Notebook: nanobody substitutions against an Erythrobacteraceae Hpt domain-containing protein

Target, Hpt domain-containing protein from Erythrobacteraceae: MRMLPRSLDTALATAVGPDPALHRELRDALLESVERQVDLLRQARGDAHWYTVSARIRGLAVSFMDEDLTTVADAALLSAPGEPVVIDELTRWIEQTREEPIPG
Starting binder, a nanobody, numbered sequentially along the chain: QVQLVESGGGLVQAGASLRLSCAASGSTSGATIIAMGWYRQAPGKQRELVAAILDKSGRANYADSVKGRFTISRDRAKNMVYLQMNSLKPEDTAVYYCNFMLLSDFAALSSWGQGTQVTVSS

Here is the predicted structure of the unmutated complex.
């Protein structure tokens, strides 16, 4: 399989060098933060809460240069609060990112 | 806000040792330190990674040019990171910067010190 680096992997390599074990630890930290925000999003009780948490997810995505997560976070910001498609996409992003091998 | 202060630089002869320290002070405001590192910039060159250490595991990575000579370490309780530099060479002459990477609910942030000069004479 040809492995093109994600923008996330490039950002991590710039920050701590190319070691896959270091990348995995930092990726796990990102995943933990995103999971926490997605849990809050599932529990959002009002429009302000939904958009505040969606903006946090976008900030995390941009900080790690993850284009896919940025796209889903933008969709959350443009959706009606509680939109199940957005929650599903965020959940899928988490699952895929956790299971994806680190290039190198 | 987190403020970083480097110390331990100086002028030494080739073959000598120096130990750099970096202290983090101020408030993380709910952010967690996830990585720390040392970078250097020689005149006319781009800043390069020297060594990085992850806060949780303590695993480290080194630039090839310093492997076996430099050791990064951290003290989690004091929010300190250190760089032990042995067998110094004139090519190690640079301003050394420490960096802390922090993670909050909304962003990853980098905090940088002002740098400490290391000069290695031949």
């Amino acid at each position: 399989m040809r492995m093109l680096p994600r923008s996330l992997d490039t950002a991590l390599a710039t920050a701590v060098g190319p070691d896959p074990a270091l990348h995995r630890e930092l990726r796990d930290a990102l995943l933990e933060s995103v999971e926490r925000q997605v849990d809050l999003l599932r529990q959002a009780r009002g429009d302000a809460h939904w958009y505040t948490v969606s903006a946090r997810i976008r900030g995390l995505a941009v900080s790690f240069m993850d284009e896919d997560l940025t796209t889903v976070a933008d969709a959350a910001l443009l959706s009606a609060p509680g939109e199940p498609v957005v929650i599903d996409e965020l959940t899928r992003w988490i699952e895929q990112t956790r299971e994806e091998p680190i290039p190198g | 806000q987190v403020q970083l202060v480097e110390s331990g630089g100086g002028l030494v002869q080739a073959g000598a040792s120096l130990r750099l320290s970096c202290a983090a002070s101020g408030s993380t405001s709910g952010a967690t330190i996830i990585a720390m590192g040392w970078y250097r910039q020689a005149p006319g060159k781009q800043r390069e990674l020297v060594a990085a250490i992850l806060d949780k595991s303590g695993r480290a990575n080194y630039a090839d040019s310093v492997k076996g000579r430099f050791t990064i370490s951290r003290d989690r309780a004091k929010n300190m990171v250190y760089l032990q530099m042995n067998s110094l060479k004139p090519e190690d002459t640079a301003v050394y910067y420490c960096n802390f990477m922090l993670l909050s609910d909304f962003a990853a942030l980098s905090s940088w010190g002002q740098g400490t000069q290391v000069t290695v004479s031949s």

The structures and binding effects reported here are all computed; plausible as they may be, they are predictions, not measurements.

1. It seems that p.Ala35Gln + p.Met101Leu + p.Ala108Tyr, when placed in the parent sequence, is strongly unfavorable to predicted binding. Ala35, in CDR1, lightly touches target Val16 and Leu26, and Met101, in CDR3, grazes target Ala15. Ala108, also in CDR3, packs against target Phe64, while its backbone hydrogen-bonds target Ser63. With all three replaced, the model no longer settles on a reliable placement, so no new contacts can be read. Tyrosine is far bulkier than alanine and may not fit at 108, but the three substitutions are not separated. The parent sequence is unchanged.

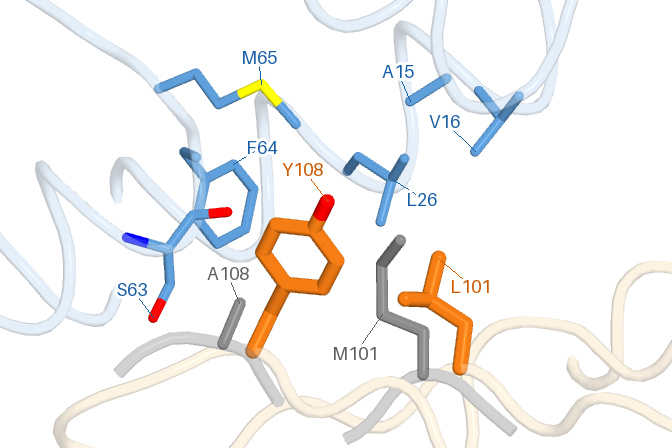
Close-up of p.Met101Leu and p.Ala108Tyr, old side chains gray and new ones orange, with target residues Ala15, Val16, Leu26, Ser63, Phe64 and Met65 in blue. Only one of the repeated predictions is pictured each time, with dashes for its possible hydrogen bonds; the text follows the consensus of the predictions, so the two can differ.

2. My guess is that p.Arg59Ser leaves predicted binding about unchanged. Arg59 sits in CDR2, where its long side chain lies against target Ala21 and Leu22. The much shorter serine keeps only a faint touch on Leu22. Since most of this packing disappears at no clear cost, it probably contributes little to the prediction. The substitution is not carried forward.

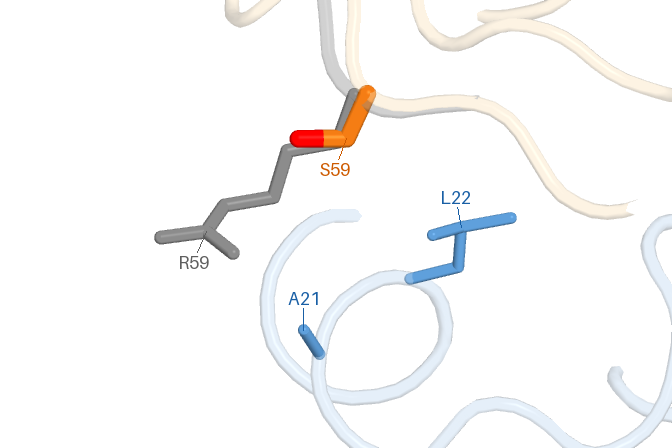
Close-up of p.Arg59Ser beside target residues Ala21 and Leu22.

3. With p.Ser104Ile + p.Asp105His + p.Phe106Glu, the overall complex seems much more loosely bound in the prediction. All three residues are in CDR3. Ser104 lightly touches target Ser33 and Leu60, Asp105 forms a salt bridge with target Arg36, and Phe106 packs on target Arg56 while pairing backbone to backbone with target Leu60. The altered loop has no dependable modelled position. One likely contributor is the loss of aspartate's negative charge opposite Arg36, though the candidate cannot isolate it. The parent sequence stands.

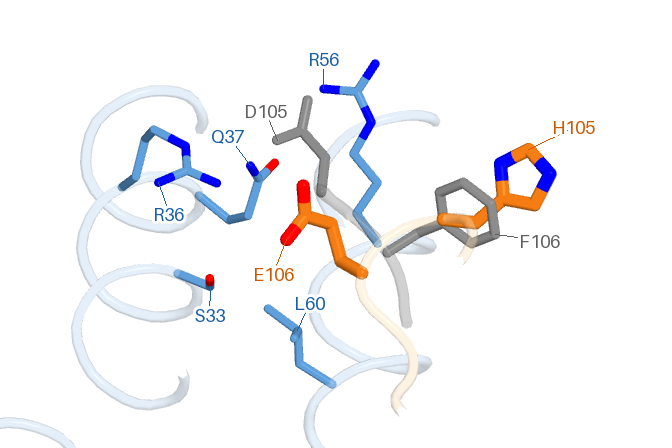
Close-up of p.Asp105His and p.Phe106Glu, with target residues Ser33, Arg36, Gln37, Arg56 and Leu60.

4. p.Ser57Ala + p.Arg59Lys + p.Leu103Ala, compared with the parent sequence, is predicted to reduce affinity for the target by a wide margin. In CDR2, Ser57 hydrogen-bonds target Glu25 through both backbone and side chain, and Arg59 packs on target Ala21 and Leu22. In CDR3, Leu103 packs on target Ala29 and Phe64. The model gives no trustworthy view of the replacements. Alanine at 103 offers less hydrophobic surface than leucine, which may matter here, but the loss belongs to the set as a whole. Nothing is adopted.

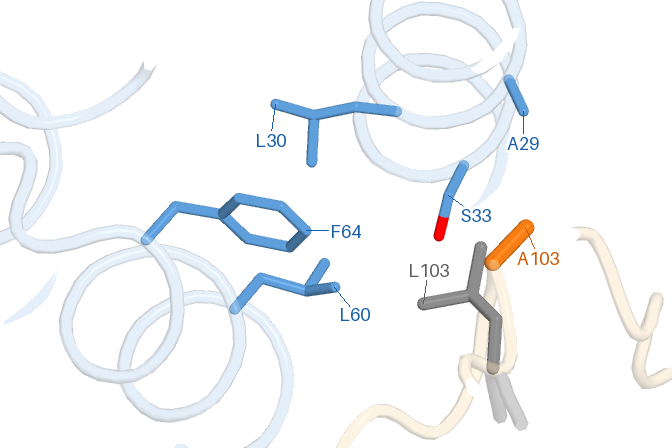
Close-up of p.Leu103Ala, with target residues Ala29, Leu30, Ser33, Leu60 and Phe64.

5. The way I see it, p.Ser57Asn + p.Phe106Tyr + p.Ala107His is a loss for predicted binding. Asn57 gives up both hydrogen bonds to target Glu25 and only brushes it. Tyr106 keeps the packing on target Arg56 and the backbone pairing with target Leu60. His107 makes the same light contacts with target Gly59, Leu60 and Ser63 as the alanine before it. The missing hydrogen bonds at 57 are a reasonable suspect, not a proven one. The parent sequence remains as it was.

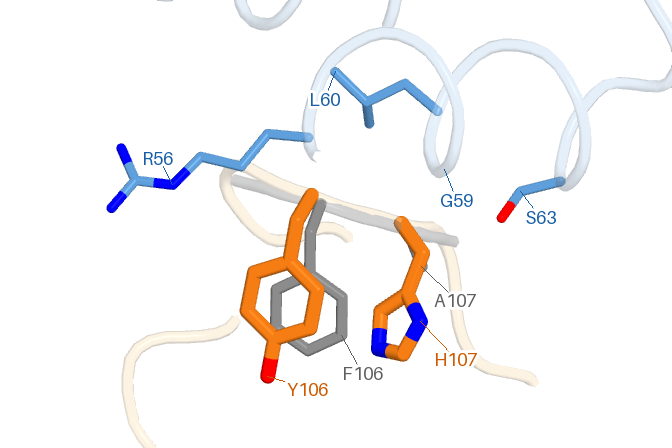
Close-up of p.Phe106Tyr and p.Ala107His, with target residues Arg56, Gly59, Leu60 and Ser63.

6. It seems that p.Phe106Tyr, when placed alone in the parent sequence, is favorable to predicted binding. The CDR3 side chain still packs on target Arg56, and its backbone still pairs with that of target Leu60, so the listed contacts do not explain the gain. The added hydroxyl may suit the polar surroundings of Arg56 while the aromatic ring is kept. This result also suggests that the loss in candidate 5 came from its other substitutions. Tyr106 is carried forward into the parent sequence.

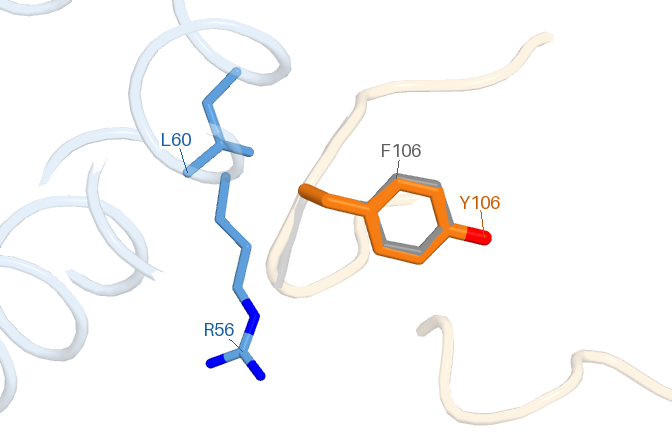
Close-up of p.Phe106Tyr, with target residues Arg56 and Leu60.

7. My guess is that p.Ser57Gln + p.Arg59Tyr + p.Tyr106Asp greatly weakens predicted binding. In the current parent sequence, Ser57 hydrogen-bonds target Glu25, Arg59 packs on target Ala21 and Leu22 and also forms a salt bridge with target Asp19, and Tyr106 packs on target Arg56. The model cannot place the altered binder reliably. Aspartate lacks the aromatic surface that Tyr106 lays against Arg56, which may be part of the trouble. The parent sequence keeps Ser57, Arg59 and Tyr106.

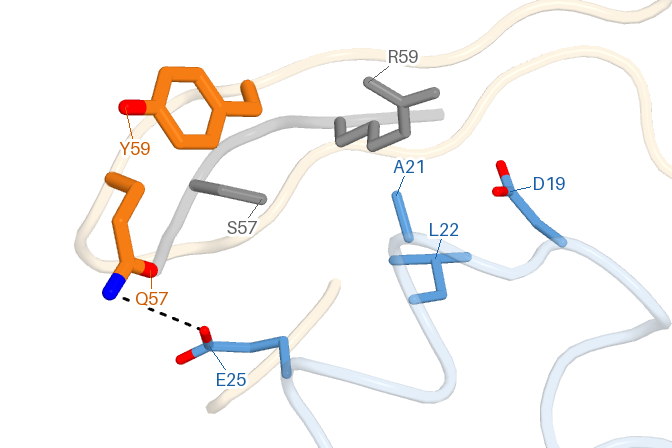
Close-up of p.Ser57Gln and p.Arg59Tyr, with target residues Asp19, Ala21, Leu22 and Glu25.

8. With p.Leu54Met, the overall complex seems about as tightly bound in the prediction. Residue 54, in CDR2, packs on target Leu22, Glu25 and Leu26 both before and after. Nearby, the backbone hydrogen bond from Lys56 to target Glu25 and the salt bridge from Arg59 to target Asp19 drop out of the model. Methionine is hydrophobic and close to leucine in size, which probably explains why the packing survives. The parent sequence retains Leu54.

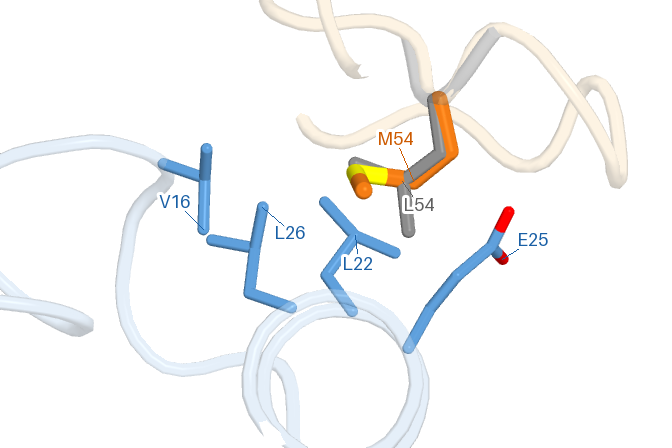
Close-up of p.Leu54Met, with target residues Val16, Leu22, Glu25 and Leu26.

9. p.Lys56Arg + p.Tyr106Phe + p.Ala108Pro, compared with the parent sequence, is predicted to reduce affinity for the target severely. Lys56, in CDR2, reaches target Glu25 through its backbone. In CDR3, Tyr106 packs on target Arg56, and Ala108 holds target Ser63 through its backbone while packing on target Phe64. No reliable arrangement emerges for the new residues. Proline restricts the backbone, and position 108 bonds through its backbone, so that change is a plausible contributor. None of the three is kept.

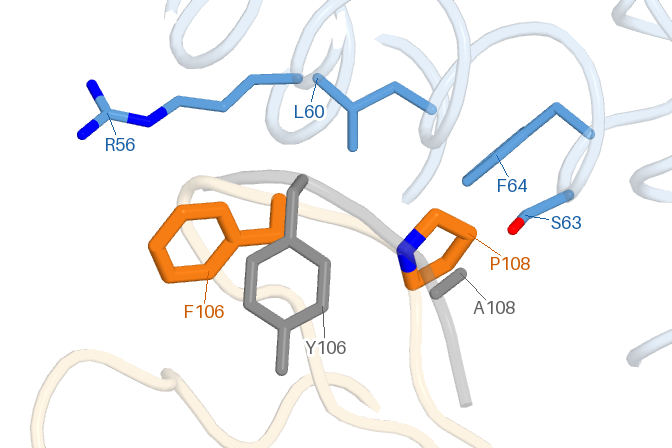
Close-up of p.Tyr106Phe and p.Ala108Pro, with target residues Arg56, Leu60, Ser63 and Phe64.

10. The way I see it, p.Ala35Val is a loss for predicted binding. The alanine in CDR1 only grazes target Val16 and Leu26, whereas the larger valine packs against both. More hydrophobic contact would ordinarily look helpful, so the contacts do not explain this outcome. The parent sequence keeps Ala35.

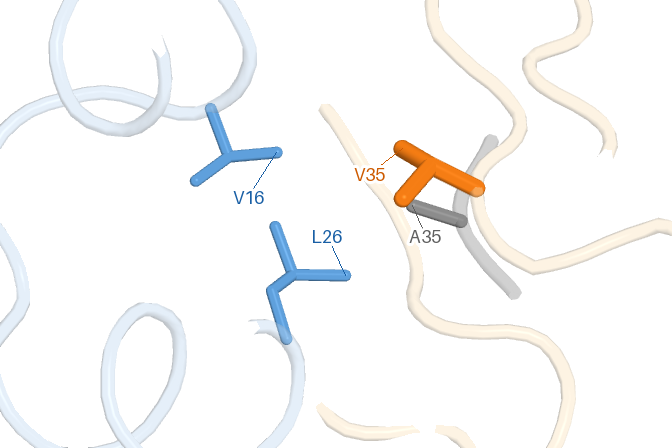
Close-up of p.Ala35Val, with target residues Val16 and Leu26.

11. It seems that p.Ile34Val + p.Leu54Val + p.Arg59Phe, when placed in the parent sequence, is strongly unfavorable to predicted binding. Ile34, in CDR1, packs on target Leu26. Leu54, in CDR2, covers target Leu22, Glu25 and Leu26, and Arg59 combines packing on target Ala21 and Leu22 with a salt bridge to target Asp19. The modelled placement becomes unreliable. Valine is smaller than either isoleucine or leucine and may cover less of the hydrophobic surface around Leu26, though the substitutions' effects cannot be separated. The parent sequence is retained.

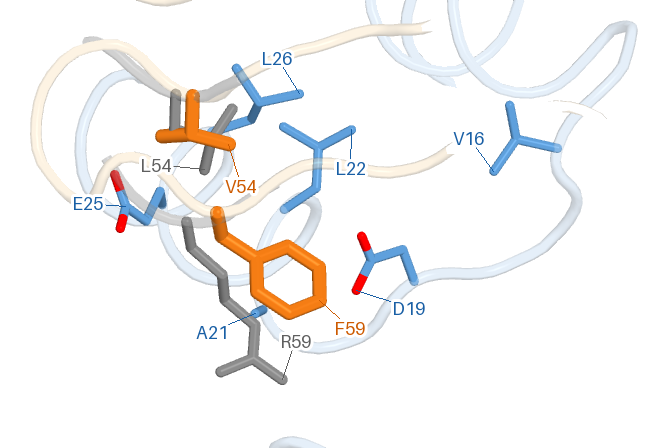
Close-up of p.Leu54Val and p.Arg59Phe, with target residues Val16, Asp19, Ala21, Leu22, Glu25 and Leu26.

12. My guess is that p.Ser29Gly leaves predicted binding about unchanged. This CDR1 position has no lasting contact with the target, as serine or as glycine. Removing a small side chain that does not meet the target would be expected to matter little. Ser29 stays in the parent sequence.

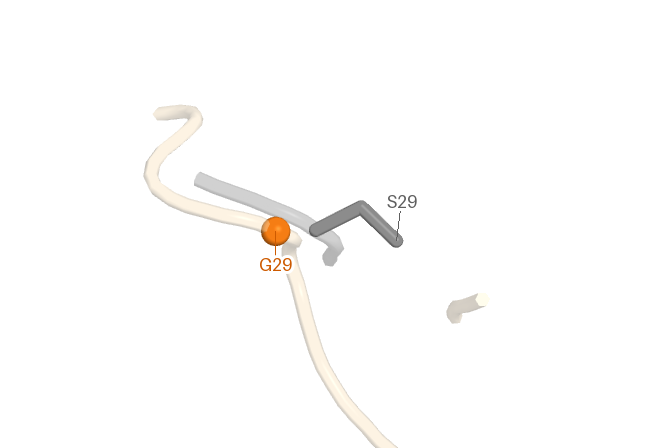
Close-up of p.Ser29Gly, with no target residue close enough to be drawn.

13. With p.Leu54Gln + p.Asp105His + p.Ala107Ser, the overall complex seems far more loosely bound in the prediction. Leu54 packs on target Leu22, Glu25 and Leu26, Asp105 forms a salt bridge with target Arg36, and Ala107 lightly meets target Gly59, Leu60 and Ser63. The model offers no dependable contacts for the replacements. Glutamine is polar and probably a poorer match than leucine for the hydrophobic pair Leu22 and Leu26, but the blame remains shared. The parent sequence is untouched.

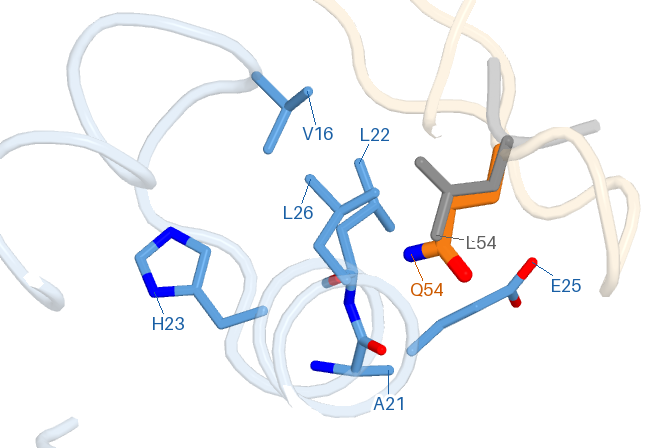
Close-up of p.Leu54Gln, laid onto the earlier design's pose, with target residues Val16, Ala21, Leu22, His23, Glu25 and Leu26.

14. p.Ala108Gln, compared with the parent sequence, is predicted to reduce affinity for the target markedly. The backbone hydrogen bond to target Ser63 and the packing on target Phe64 both persist, and Met101 of the binder even gains packing on target Leu26. These contacts do not account for the large loss. Glutamine's greater size and polarity may suit the space beside Phe64 poorly. Ala108 remains.

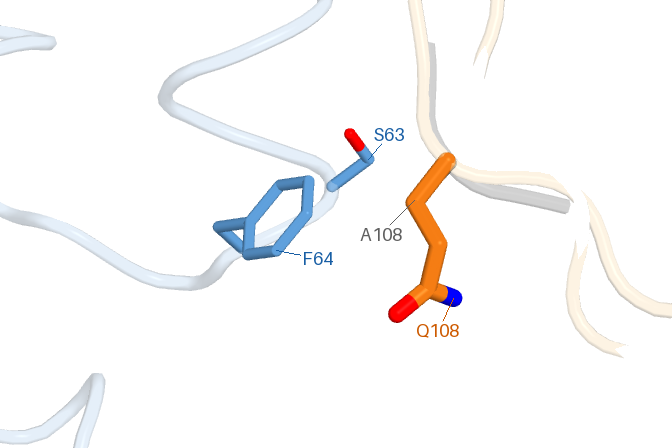
Close-up of p.Ala108Gln, with target residues Ser63 and Phe64.

15. The way I see it, p.Ala108Lys is a heavy loss for predicted binding. The parent alanine packs on target Phe64 and hydrogen-bonds target Ser63 through its backbone. With lysine, the model no longer gives a placement that can be trusted. A long, charged side chain is probably a poor replacement for a small nonpolar one facing Phe64. Ala108 is kept once more.

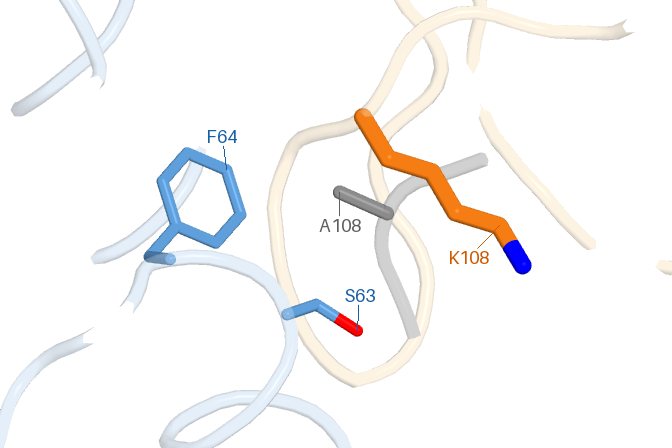
Close-up of p.Ala108Lys, laid onto the earlier design's pose, with target residues Ser63 and Phe64.

16. It seems that p.Ala107Gly, when placed in the parent sequence, is unfavorable to predicted binding. The light contacts of CDR3 residue 107 with target Gly59, Leu60 and Ser63 are retained. Next to it, however, Tyr106 loses its backbone pairing with target Leu60, while Asp105 gains a hydrogen bond to target Gln37. Glycine is more flexible than alanine and may hold this part of the loop less firmly. The parent sequence keeps Ala107.

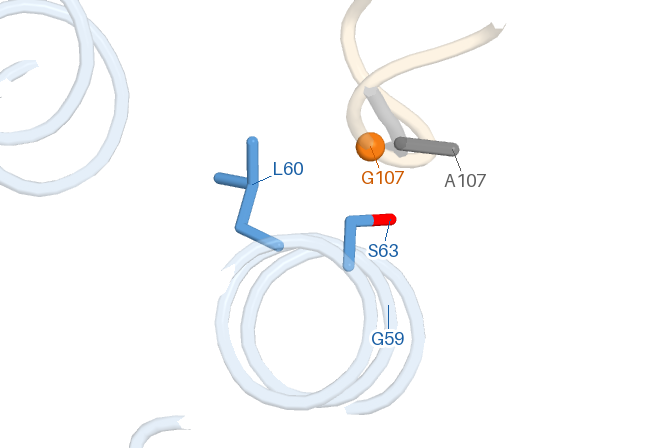
Close-up of p.Ala107Gly, with target residues Gly59, Leu60 and Ser63.

17. My guess is that p.Ala35Val + p.Leu54Met + p.Ser110His strengthens predicted binding. Val35 now packs on target Val16, and Met54 still covers target Leu22, Glu25 and Leu26. Residue 110, in CDR3, has no steady target contact before or after. Elsewhere, Met101 gains packing on target Leu26 and Phe64, while the Lys56 backbone bond to Glu25 and the Arg59 salt bridge to Asp19 disappear. The added hydrophobic packing by Met101 may help. Val35 alone was unfavorable and Met54 alone neutral, so the gain belongs to the combination, and His110 has no test of its own. All three enter the parent sequence.

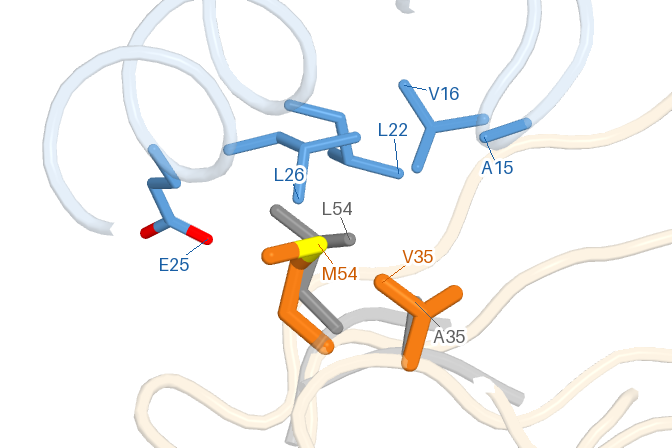
Close-up of p.Ala35Val and p.Leu54Met, with target residues Ala15, Val16, Leu22, Glu25 and Leu26.

18. With p.Val35Ala + p.Met54Leu + p.Tyr106Phe, the overall complex seems much more loosely bound in the prediction. Ala35 returns to faint touches on target Val16 and Leu26, while residues 54 and 106 keep their listed contacts. The Lys56 backbone bond to target Glu25 comes back, but Asn61 loses packing on target Asp19 and Met101 loses packing on target Leu26. Losing the tyrosine hydroxyl fits the gain seen in candidate 6, yet the contacts do not explain so large a drop. The parent sequence keeps Val35, Met54 and Tyr106.

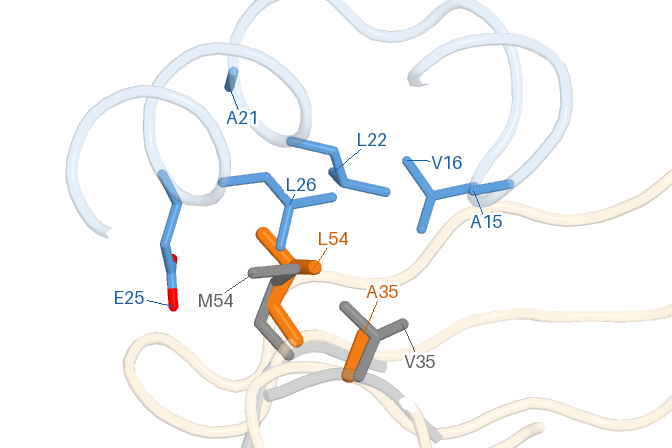
Close-up of p.Val35Ala and p.Met54Leu, with target residues Ala15, Val16, Ala21, Leu22, Glu25 and Leu26.

19. p.Leu109Thr, compared with the parent sequence, is predicted to preserve affinity for the target, with little difference either way. Residue 109, in CDR3, has no steady contact with the target as leucine or as threonine. The absence of a direct role is probably why this change in polarity has little effect. Leu109 is retained.

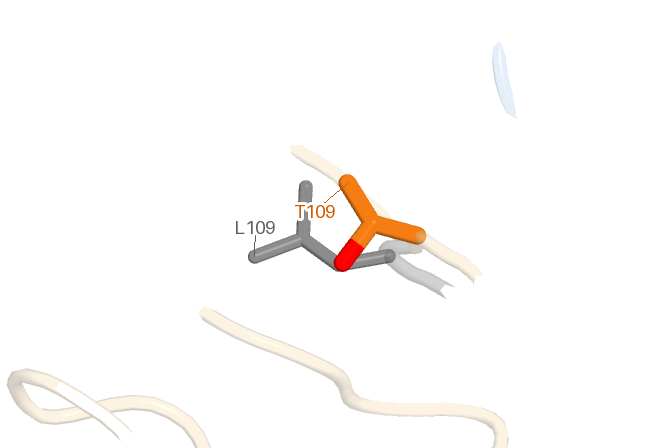
Close-up of p.Leu109Thr, with no target residue close enough to be drawn.

The best design is therefore the parent sequence set by candidate 17, which differs from the starting binder by p.Ala35Val + p.Leu54Met + p.Phe106Tyr + p.Ser110His. It is predicted to bind far better than the start.

Final binder: QVQLVESGGGLVQAGASLRLSCAASGSTSGATIIVMGWYRQAPGKQRELVAAIMDKSGRANYADSVKGRFTISRDRAKNMVYLQMNSLKPEDTAVYYCNFMLLSDYAALHSWGQGTQVTVSS

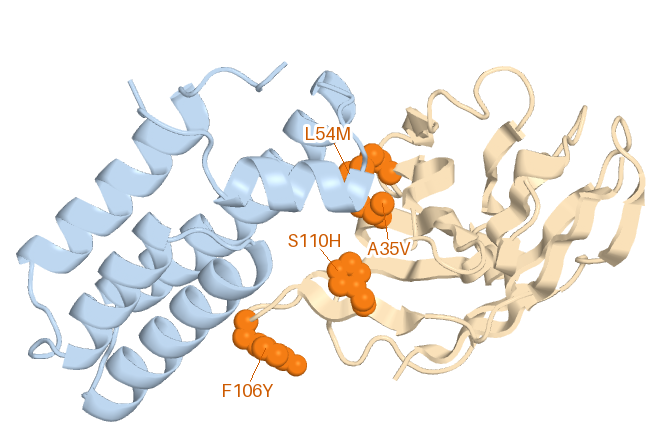
The whole final complex, target pale blue and binder pale orange, with the side chains that differ from the start shown as orange spheres.

What this target wants from a binder, as far as the predictions go, is a hydrophobic core with a few well-placed polar contacts. Around target Val16, Leu22 and Leu26, they favor nonpolar side chains at 34, 35, 49 and 54. Leucine and methionine both serve at 54, while valine and glutamine there appeared only in losing combinations. Valine at 35 is favored only alongside Met54 and His110; alone, in an earlier parent sequence, it was a loss.

In CDR3, the predictions favor keeping Leu103 against target Ala29 and Phe64, and an aromatic residue at 106 against target Arg56, with tyrosine ahead of phenylalanine. Position 108 is best left as alanine: glutamine and lysine each cost a great deal alone, and tyrosine and proline featured in losing sets. Position 107 also favors alanine over glycine, with histidine and serine untested alone.

Among the polar contacts, Ser57 is worth keeping for its hydrogen bonding to target Glu25, and Asp105 for its negative charge near target Arg36, though every change at either came with others. Arg59 seems less critical, since serine was tolerated there in the starting binder. Positions 29 and 109, away from the target, tolerated the single changes tried and look like poor places to seek large gains. The role of His110 remains open.